# Designing a minibinder for a Methanosarcina cell surface protein

The target is a cell surface protein from Methanosarcina, or possibly one domain of it.

Target sequence: MGSSVQQSTAPASVDKVSTTAVKNGIATAYWLELQAYPSTNTRALWLNVDNDWRYLSKPSSNIETSVQNAFANPDVFQVKVWYSGQKIVGLVVMTK

Starting binder: MKLLQLEQDGDNIYAKLESKSGKLYIIVINLEAKPGERPEFEFKNDMPSLPKTFSSAEEIREKF

Predicted starting complex, target first:
């Protein structure tokens, strides 16, 4: 069973040339990060997507409520998240 | 698709949509994203002709 399967030199390793790739996935958990007292504003909504936390800055009350309701009813709703790195660029709450 | 609610709060757009079959979609767009980073939404079953991206609340209002 000889094989000359190439274990090619891996020097095709080019550093990332700058990418703006947007990825997406289904959120599995959420957190609401609040501003420090006495503010009542939410600083960020964090959603766990692809095994890391991604954030949406300054979510409105409607956004917070919609995400909270989705996670309260996980058999019915899912949250799909578009993100770049750790930053959420968009999301959809929809039925499964 | 029918637009039930539309709001912009700072850099976030929130839209609630209802398909002809009665399914609800809540979409959120963060305008801090650069044009090439905007989400390309996919809607199940009931939105075959919509643009995949939106750049403003006005675009959403004009579509629906």

All structures and effects on binding described here are computed predictions, with no experimental measurement behind them.

## The third strand and the loop that follows

In the starting design, binder loop residue Pro39 rests against target Trp82, Val89 and Gly90. Is P39A predicted to give a stronger binder, a weaker binder, or no change?

A weaker binder. Ala39 makes no lasting contact, and binder Glu32 stops packing against target Lys87. Proline's ring probably both fills this nonpolar patch and stiffens the loop. The starting design remains the running best, and each mutant is built on the running best and compared with it.

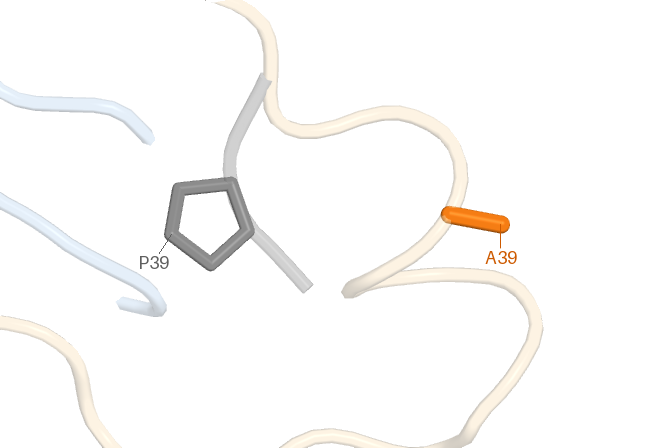
P39A, with the old binder laid onto the new pose, the old side chain gray and the new one orange; target residues, blue in other close-ups, are too distant to draw. Dashes in these pictures mark polar contacts in a single prediction; a bond that most other predictions lack is treated as absent in the text.

P39Y puts a large aromatic side chain in place of the same proline. Is it true that this would impair predicted recognition of the target?

True. Tyr39 touches target Val22 and Val89 but gives up Trp82 and Gly90. The binder shifts, and its Glu7 and Asn30 lose some contacts. Added bulk seems no substitute for proline's shape.

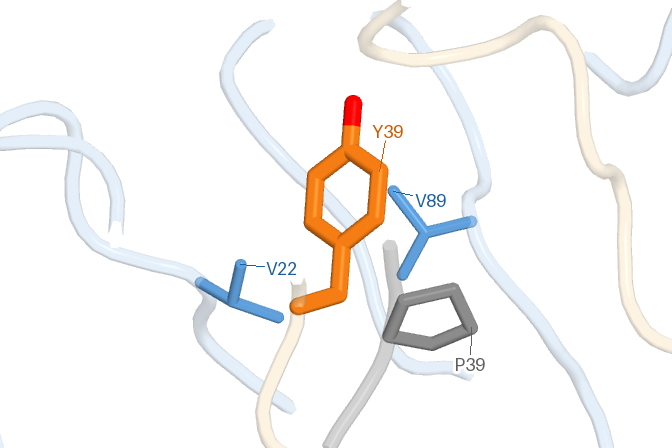
P39Y beside target Val22 and Val89, with the old binder laid onto the new pose.

Asn30, on the binder's third strand, lies against target Leu56 and Val89 and forms a backbone hydrogen bond with Val89. What is the expected affinity change for N30M?

A large decrease. The mutant cannot be placed reliably on the target, so its contacts are unknown. Methionine may be too long for a spot where the two backbones meet.

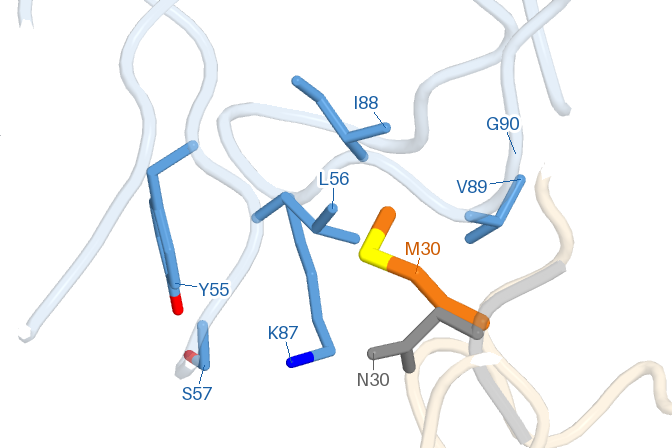
N30M laid onto the earlier design's pose, among target residues including Leu56, Ile88 and Val89.

N30H replaces that same asparagine with a ring. Does predicted binding go up, go down, or stay flat?

Down, by a wide margin, and again no dependable bound arrangement emerges. A flexible chain and a rigid ring both fare badly, which suggests little room for anything larger than asparagine.

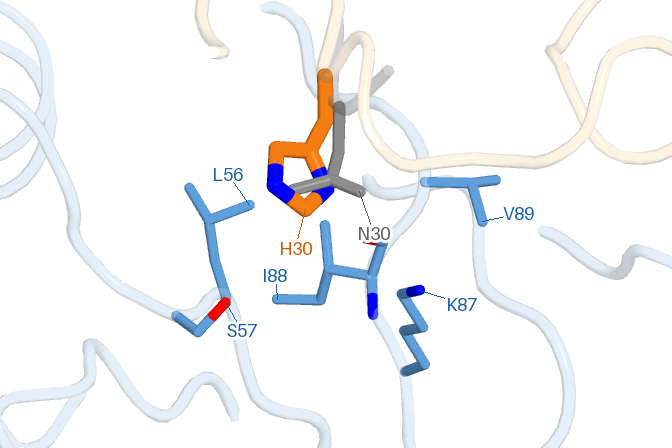
N30H with target Leu56, Ser57, Lys87, Ile88 and Val89.

## Across the strands and the loop

Binder Asp9 touches target Ser60, binder Tyr25 lies on target Met94, and binder Pro39 covers the patch around target Trp82. Where does the prediction put D9E+Y25R+P39I: stronger binder, weaker binder, or no change?

Weaker binder. Glu9 and Arg25 keep the old partners, and Arg25 and the binder's Leu24 backbone add hydrogen bonds to target Thr95. Ile39 meets target Val22 and Val89 but misses Trp82 and Gly90. That loss echoes the other proline replacements, although these three substitutions cannot be judged separately.

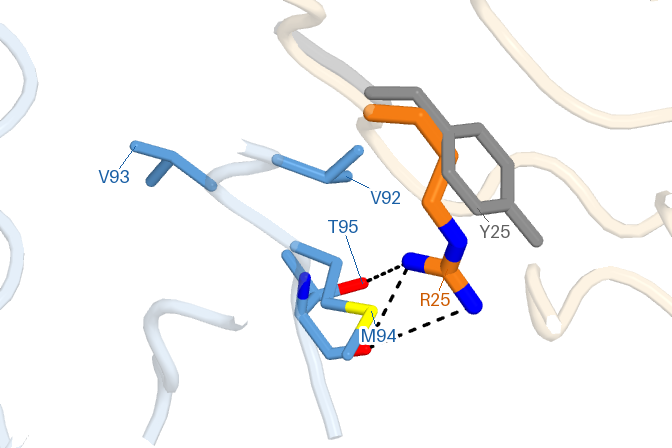
Y25R with target Val92, Val93, Met94 and Thr95.

Tyr14, on the binder's second strand, sits against target helix residues Asn62 and Ile63 and hydrogen bonds to Ser66. In the binder's loop, Glu32 forms a salt bridge with target Lys87, and Phe41 contacts target Trp82 and Val92. Would Y14R+E32Y+F41M impair modelled recognition?

It would. Arg14 retains the helix contacts, and Met41 additionally reaches target Gly90 and Leu91. However, Tyr32 offers only a backbone hydrogen bond to Lys87, and binder Asn30 leaves target Leu56. New contacts from binder Asp11 apparently do not compensate. The missing salt bridge is one possible cause among several.

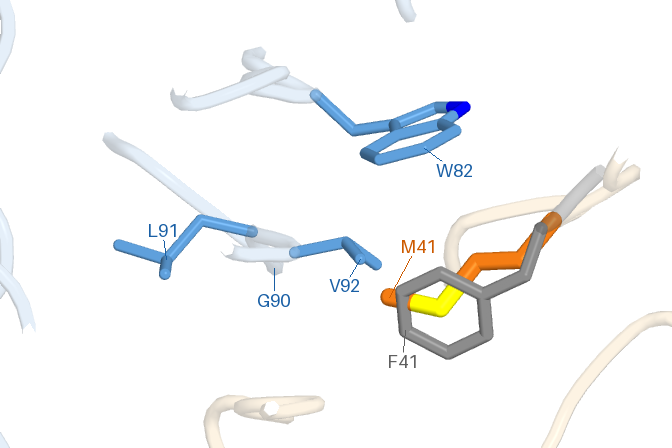
F41M with target Trp82, Gly90, Leu91 and Val92.

Y14S+E32Q+E37Y alters the same tyrosine and salt-bridging glutamate, along with binder Glu37, which touches target Val22. What change in affinity is expected?

A large decrease, with no trustworthy placement of the binder. Serine may leave the helix uncovered, glutamine lacks the charge to pair with lysine, and tyrosine may crowd the loop. Any of these could contribute.

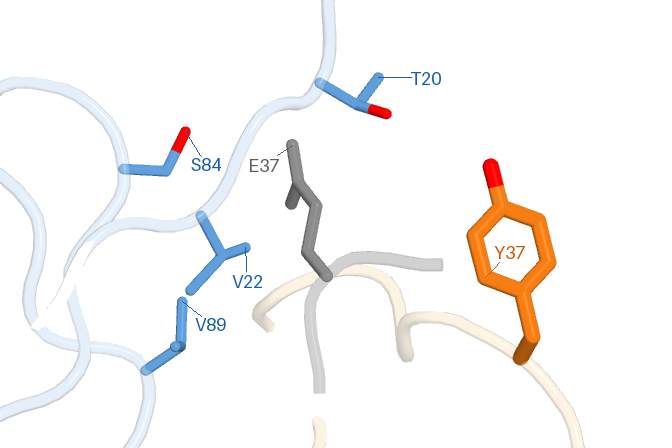
E37Y laid onto the earlier design's pose, near target Thr20, Val22, Ser84 and Val89.

## Around target Trp82 and Met94

Binder Lys44 is a loop residue with no persistent partner on the target. Up, down, or flat: how does K44N affect computed binding?

Up. Asn44 has no persistent partner either, but binder Phe43 now meets target Met94 and binder Lys23 hydrogen bonds to target Thr95, while binder Glu7 loses some contacts. The benefit is probably indirect, perhaps through how the loop settles. K44N is carried forward in the new running best.

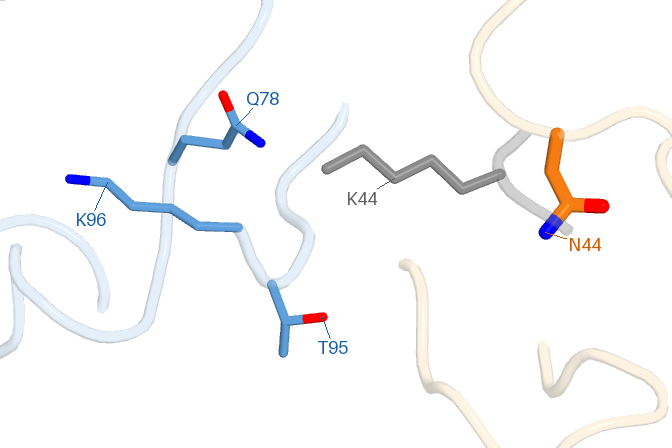
K44N with target Gln78, Thr95 and Lys96.

In this design, binder Glu7 hydrogen bonds to target Asn62, binder Tyr25 covers target Val92 and Met94, and the backbone of binder Glu40 bonds to target Trp82. Should E7D+Y25F+E40D be classed as a stronger, weaker, or unchanged binder in the prediction?

Weaker. Asp7 and Asp40 preserve those hydrogen bonds, but Phe25 keeps only Met94. Binder Lys23 releases target Thr95, while binder Phe43 gains target Trp82. Even conservative substitutions can apparently disturb the fit, though none is isolated here.

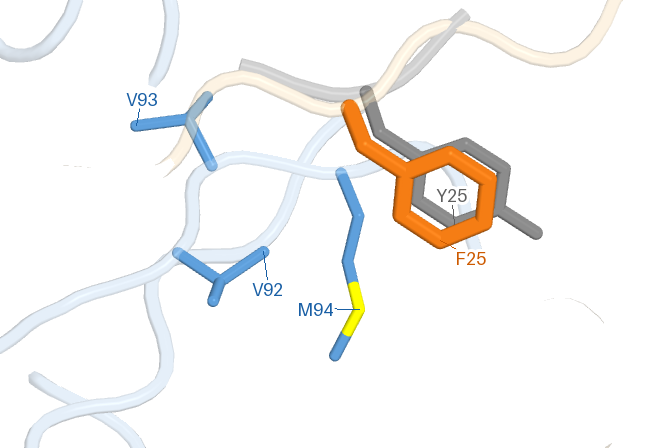
Y25F with target Val92, Val93 and Met94.

E40R reverses the charge of the binder residue whose backbone bonds to target Trp82. True or false: predicted recognition is impaired?

True. Arg40 only grazes Trp82, and the links from binder Lys23 and Phe43 to target Thr95 and Met94 disappear, despite gains at binder Glu7, Ile26 and Pro39. Since the lost Trp82 bond involves the backbone, the side chain may act by repositioning the loop.

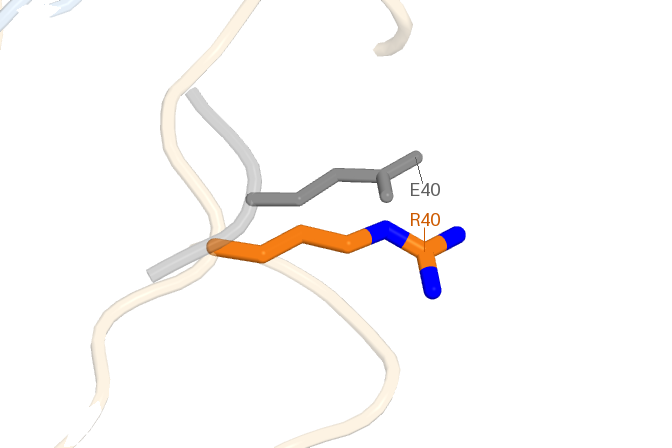
E40R, with no target residue near enough to draw.

## Side chains along the binder's sheet

Binder Leu24, on the third strand, only brushes target Val93 and Met94. What is the expected affinity change for L24I?

None to speak of. Ile24 is just as peripheral, so rearranging its nonpolar branches probably changes little that the target encounters. The running best keeps leucine.

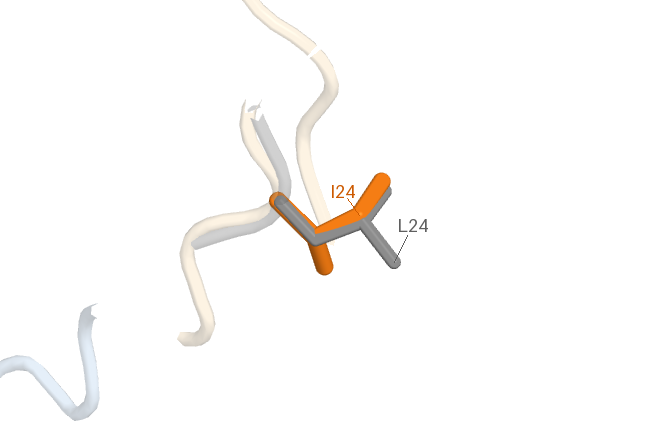
L24I, with no target residue within drawing distance.

Binder Asn12, on the second strand, nestles against target Leu56 and Ile63 and hydrogen bonds to the backbone of target Ser57 and Lys58. Does N12Q send modelled binding up or down, or leave it flat?

Down. Gln12 keeps the packing and the Ser57 bond but trades Lys58 for target Ser60, and binder Asn30 gains a bond to target Ile88. The extra methylene likely carries the amide past its best position against this target loop.

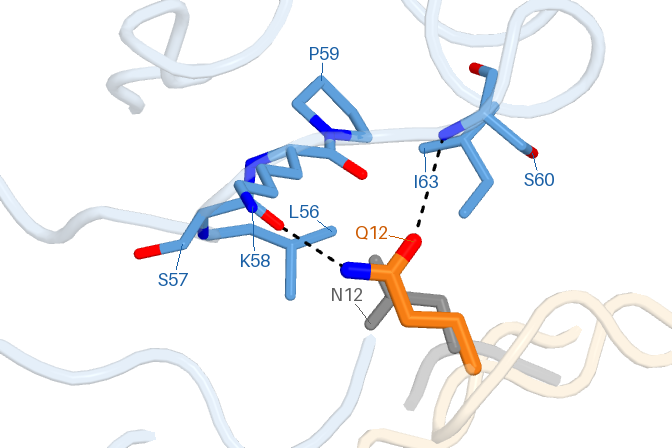
N12Q with target Leu56 through Ser60, and Ile63.

Binder Ile29, on the third strand, makes only glancing contact with target Val89 and Gly90. Is I29V expected to be a stronger binder, a weaker binder, or no different?

A weaker binder. Val29 touches the same residues just as lightly, so local contacts do not explain the result. Farther away, binder Lys23 and Phe43 lose target Thr95 and Met94, which hints that isoleucine helps maintain the binder's own shape.

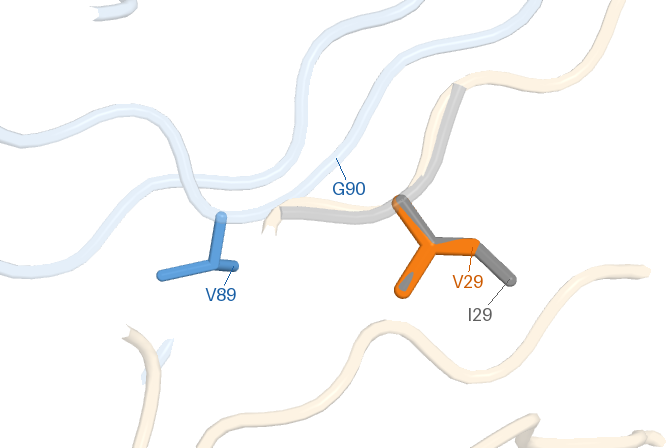
I29V with target Val89 and Gly90.

## Beside target Val22 and Val89

Binder loop residue Ala33 sits against target Val89. Is it true that A33W would impair recognition in the prediction?

True, and severely. Trp33 still touches Val89, but binder Glu37 loses target Val22, binder Phe41 exchanges target Val92 for Gly90, and binder Lys23 loses target Thr95. The bulky indole probably displaces a loop that fits with a methyl group here.

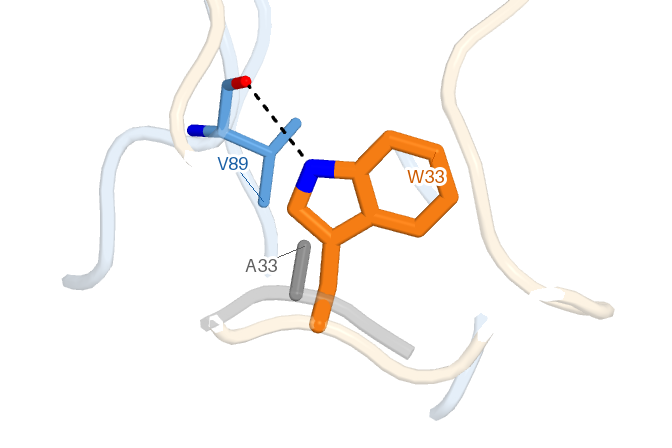
A33W with target Val89.

In the running best, Glu37 touches target Val22 and hydrogen bonds to target Ser84. Binder Tyr25 covers target Val92 and Met94, and binder Glu40 bonds through its backbone to target Trp82. What affinity change is expected for Y25V+E37T+E40V?

A large decrease. Val40 keeps the backbone bond, but Val25 and Thr37 hardly reach the target. These short, branched side chains seem unable to span the gap, although the share due to each substitution is unknown.

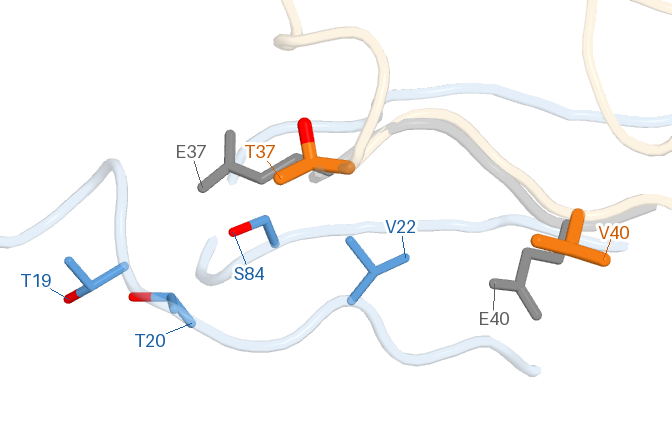
E37T+E40V with target Thr19, Thr20, Val22 and Ser84.

E37L changes only the binder glutamate that meets target Val22 and Ser84. Is predicted binding up, down, or flat?

Down. Leu37 merely skims target Val22 and Val89, and its side chain cannot hydrogen bond to Ser84. Binder Lys23 and Phe43 also lose contacts, while Glu7 and Ile26 gain some. This site appears to prefer a flexible chain with a polar tip.

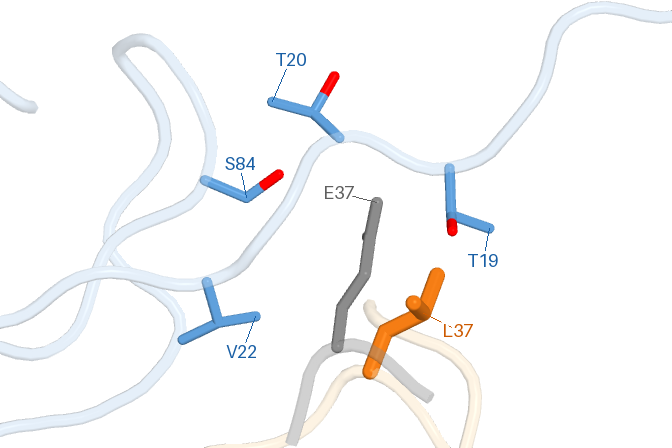
E37L with target Thr19, Thr20, Val22 and Ser84.

## The paired strands and the target helix

Binder Asn30 contacts target Leu56 and Val89 and pairs with the Val89 backbone. Which predicted category fits N30P: stronger binder, weaker binder, or no change?

Weaker binder. Pro30 keeps the packing but loses the backbone bond, as might be expected of a residue with no amide hydrogen. The salt bridge to target Lys87 passes from binder Glu32 to Glu37, and binder Asp11 pairs with target Lys58. Proline's compactness may explain why the binder still finds a pose, unlike with methionine or histidine.

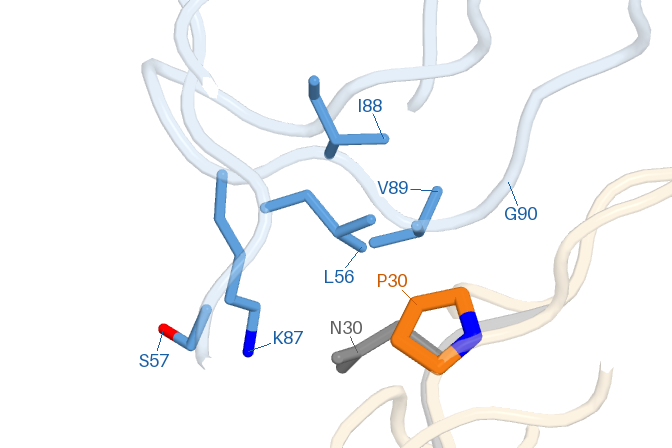
N30P with target Leu56, Ser57 and Lys87 through Gly90.

In the running best, Tyr14 lies against target Asn62 and Ile63 without bonding to Ser66. Binder Leu24 brushes target Val93 and Met94, and the binder's Glu40 backbone bonds to target Trp82. Is it true that Y14W+L24I+E40R would impair recognition?

Not true; recognition is predicted to improve. Trp14 keeps the helix packing and adds hydrogen bonds to target Ser66 and the Asn62 backbone. Ile24 stays peripheral, and Arg40 retains the Trp82 bond. A broad ring with a hydrogen bond donor plausibly suits this partly polar helix, and L24I alone is neutral while E40R alone is unfavorable. Still, Y14W is not tested by itself, so the gain belongs to the combination. All three join K44N in the running best.

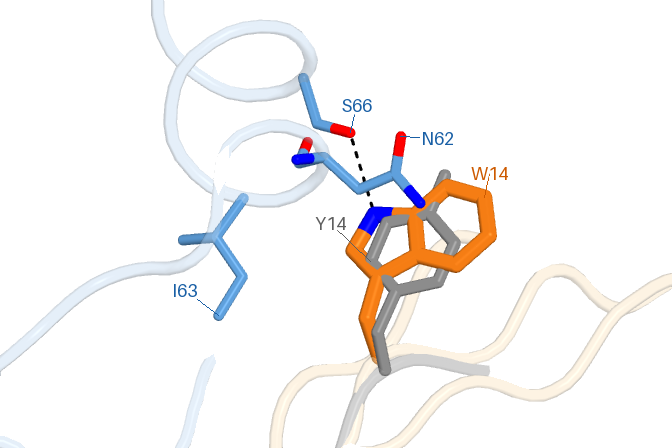
Y14W with target Asn62, Ile63 and Ser66.

Binder Asn12 still contacts target Leu56, Ser57, Lys58 and Ile63, binder Ile29 grazes target Val89 and Gly90, and binder loop residue Leu50 has no regular target contact. What is the expected affinity change for N12Q+I29V+L50E?

A large decrease. Gln12 adds a bond to the backbone of target Ser60, Val29 remains marginal, and Glu50 finds no partner. Binder Arg40 and Phe43 lose target Trp82 and Val92, respectively. N12Q and I29V are each unfavorable alone, and a charge at position 50 might further unsettle the binder's fold. The running best is unchanged.

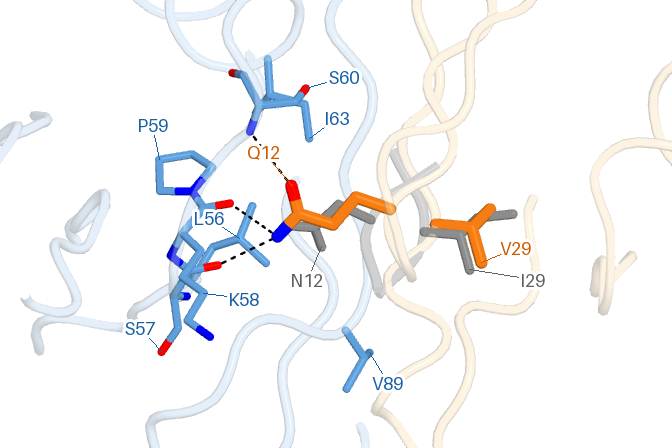
N12Q+I29V with target Leu56 through Ser60, Ile63 and Val89.

## The whole interface

The best design overall carries Y14W+L24I+E40R+K44N. It is predicted to bind far better than the starting design, and its interface is modelled with confidence.

Final binder: MKLLQLEQDGDNIWAKLESKSGKIYIIVINLEAKPGERPRFEFNNDMPSLPKTFSSAEEIREKF

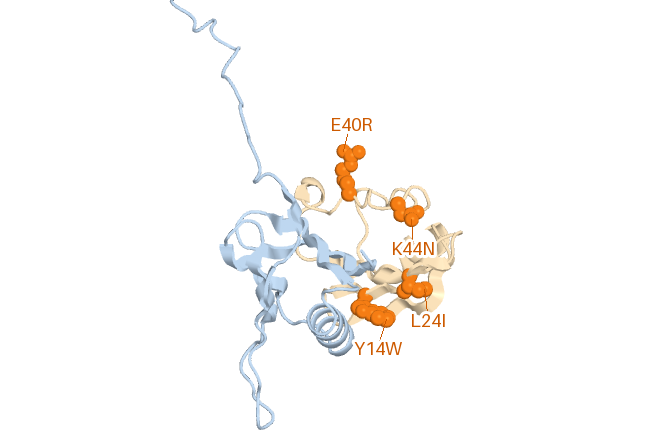
The final complex, with the target pale blue, the binder pale orange, and side chains that differ from the start as orange spheres.

The predictions favor a binder strand that pairs with the target's, using the backbones of binder Ile26, Val28 and Asn30 against target Val93, Leu91 and Val89. Position 30 does best with compact asparagine, while larger side chains and proline are disfavored. On the neighboring binder strand, the short amide of Asn12 suits the backbone of target Ser57 and Lys58. The best combination places tryptophan, an aromatic hydrogen bond donor, at position 14 against the target helix.

In the binder's loop, the predictions favor a small residue at 33, glutamate at 37 and proline at 39, with asparagine at 44 apparently helping indirectly. The best design also keeps Glu32 opposite target Lys87, and aromatic rings at binder positions 25, 41 and 43 over the nonpolar surface of target Trp82, Val92 and Met94, though no single substitution tests these.

Changes to avoid in the binder include bulk at 30 or 33, a longer amide at 12, a shorter side chain at 29, and loss of Pro39. Extra hydrogen bonds do not by themselves improve predicted binding, and the favored design adds them while keeping the strand pairing and loop packing intact.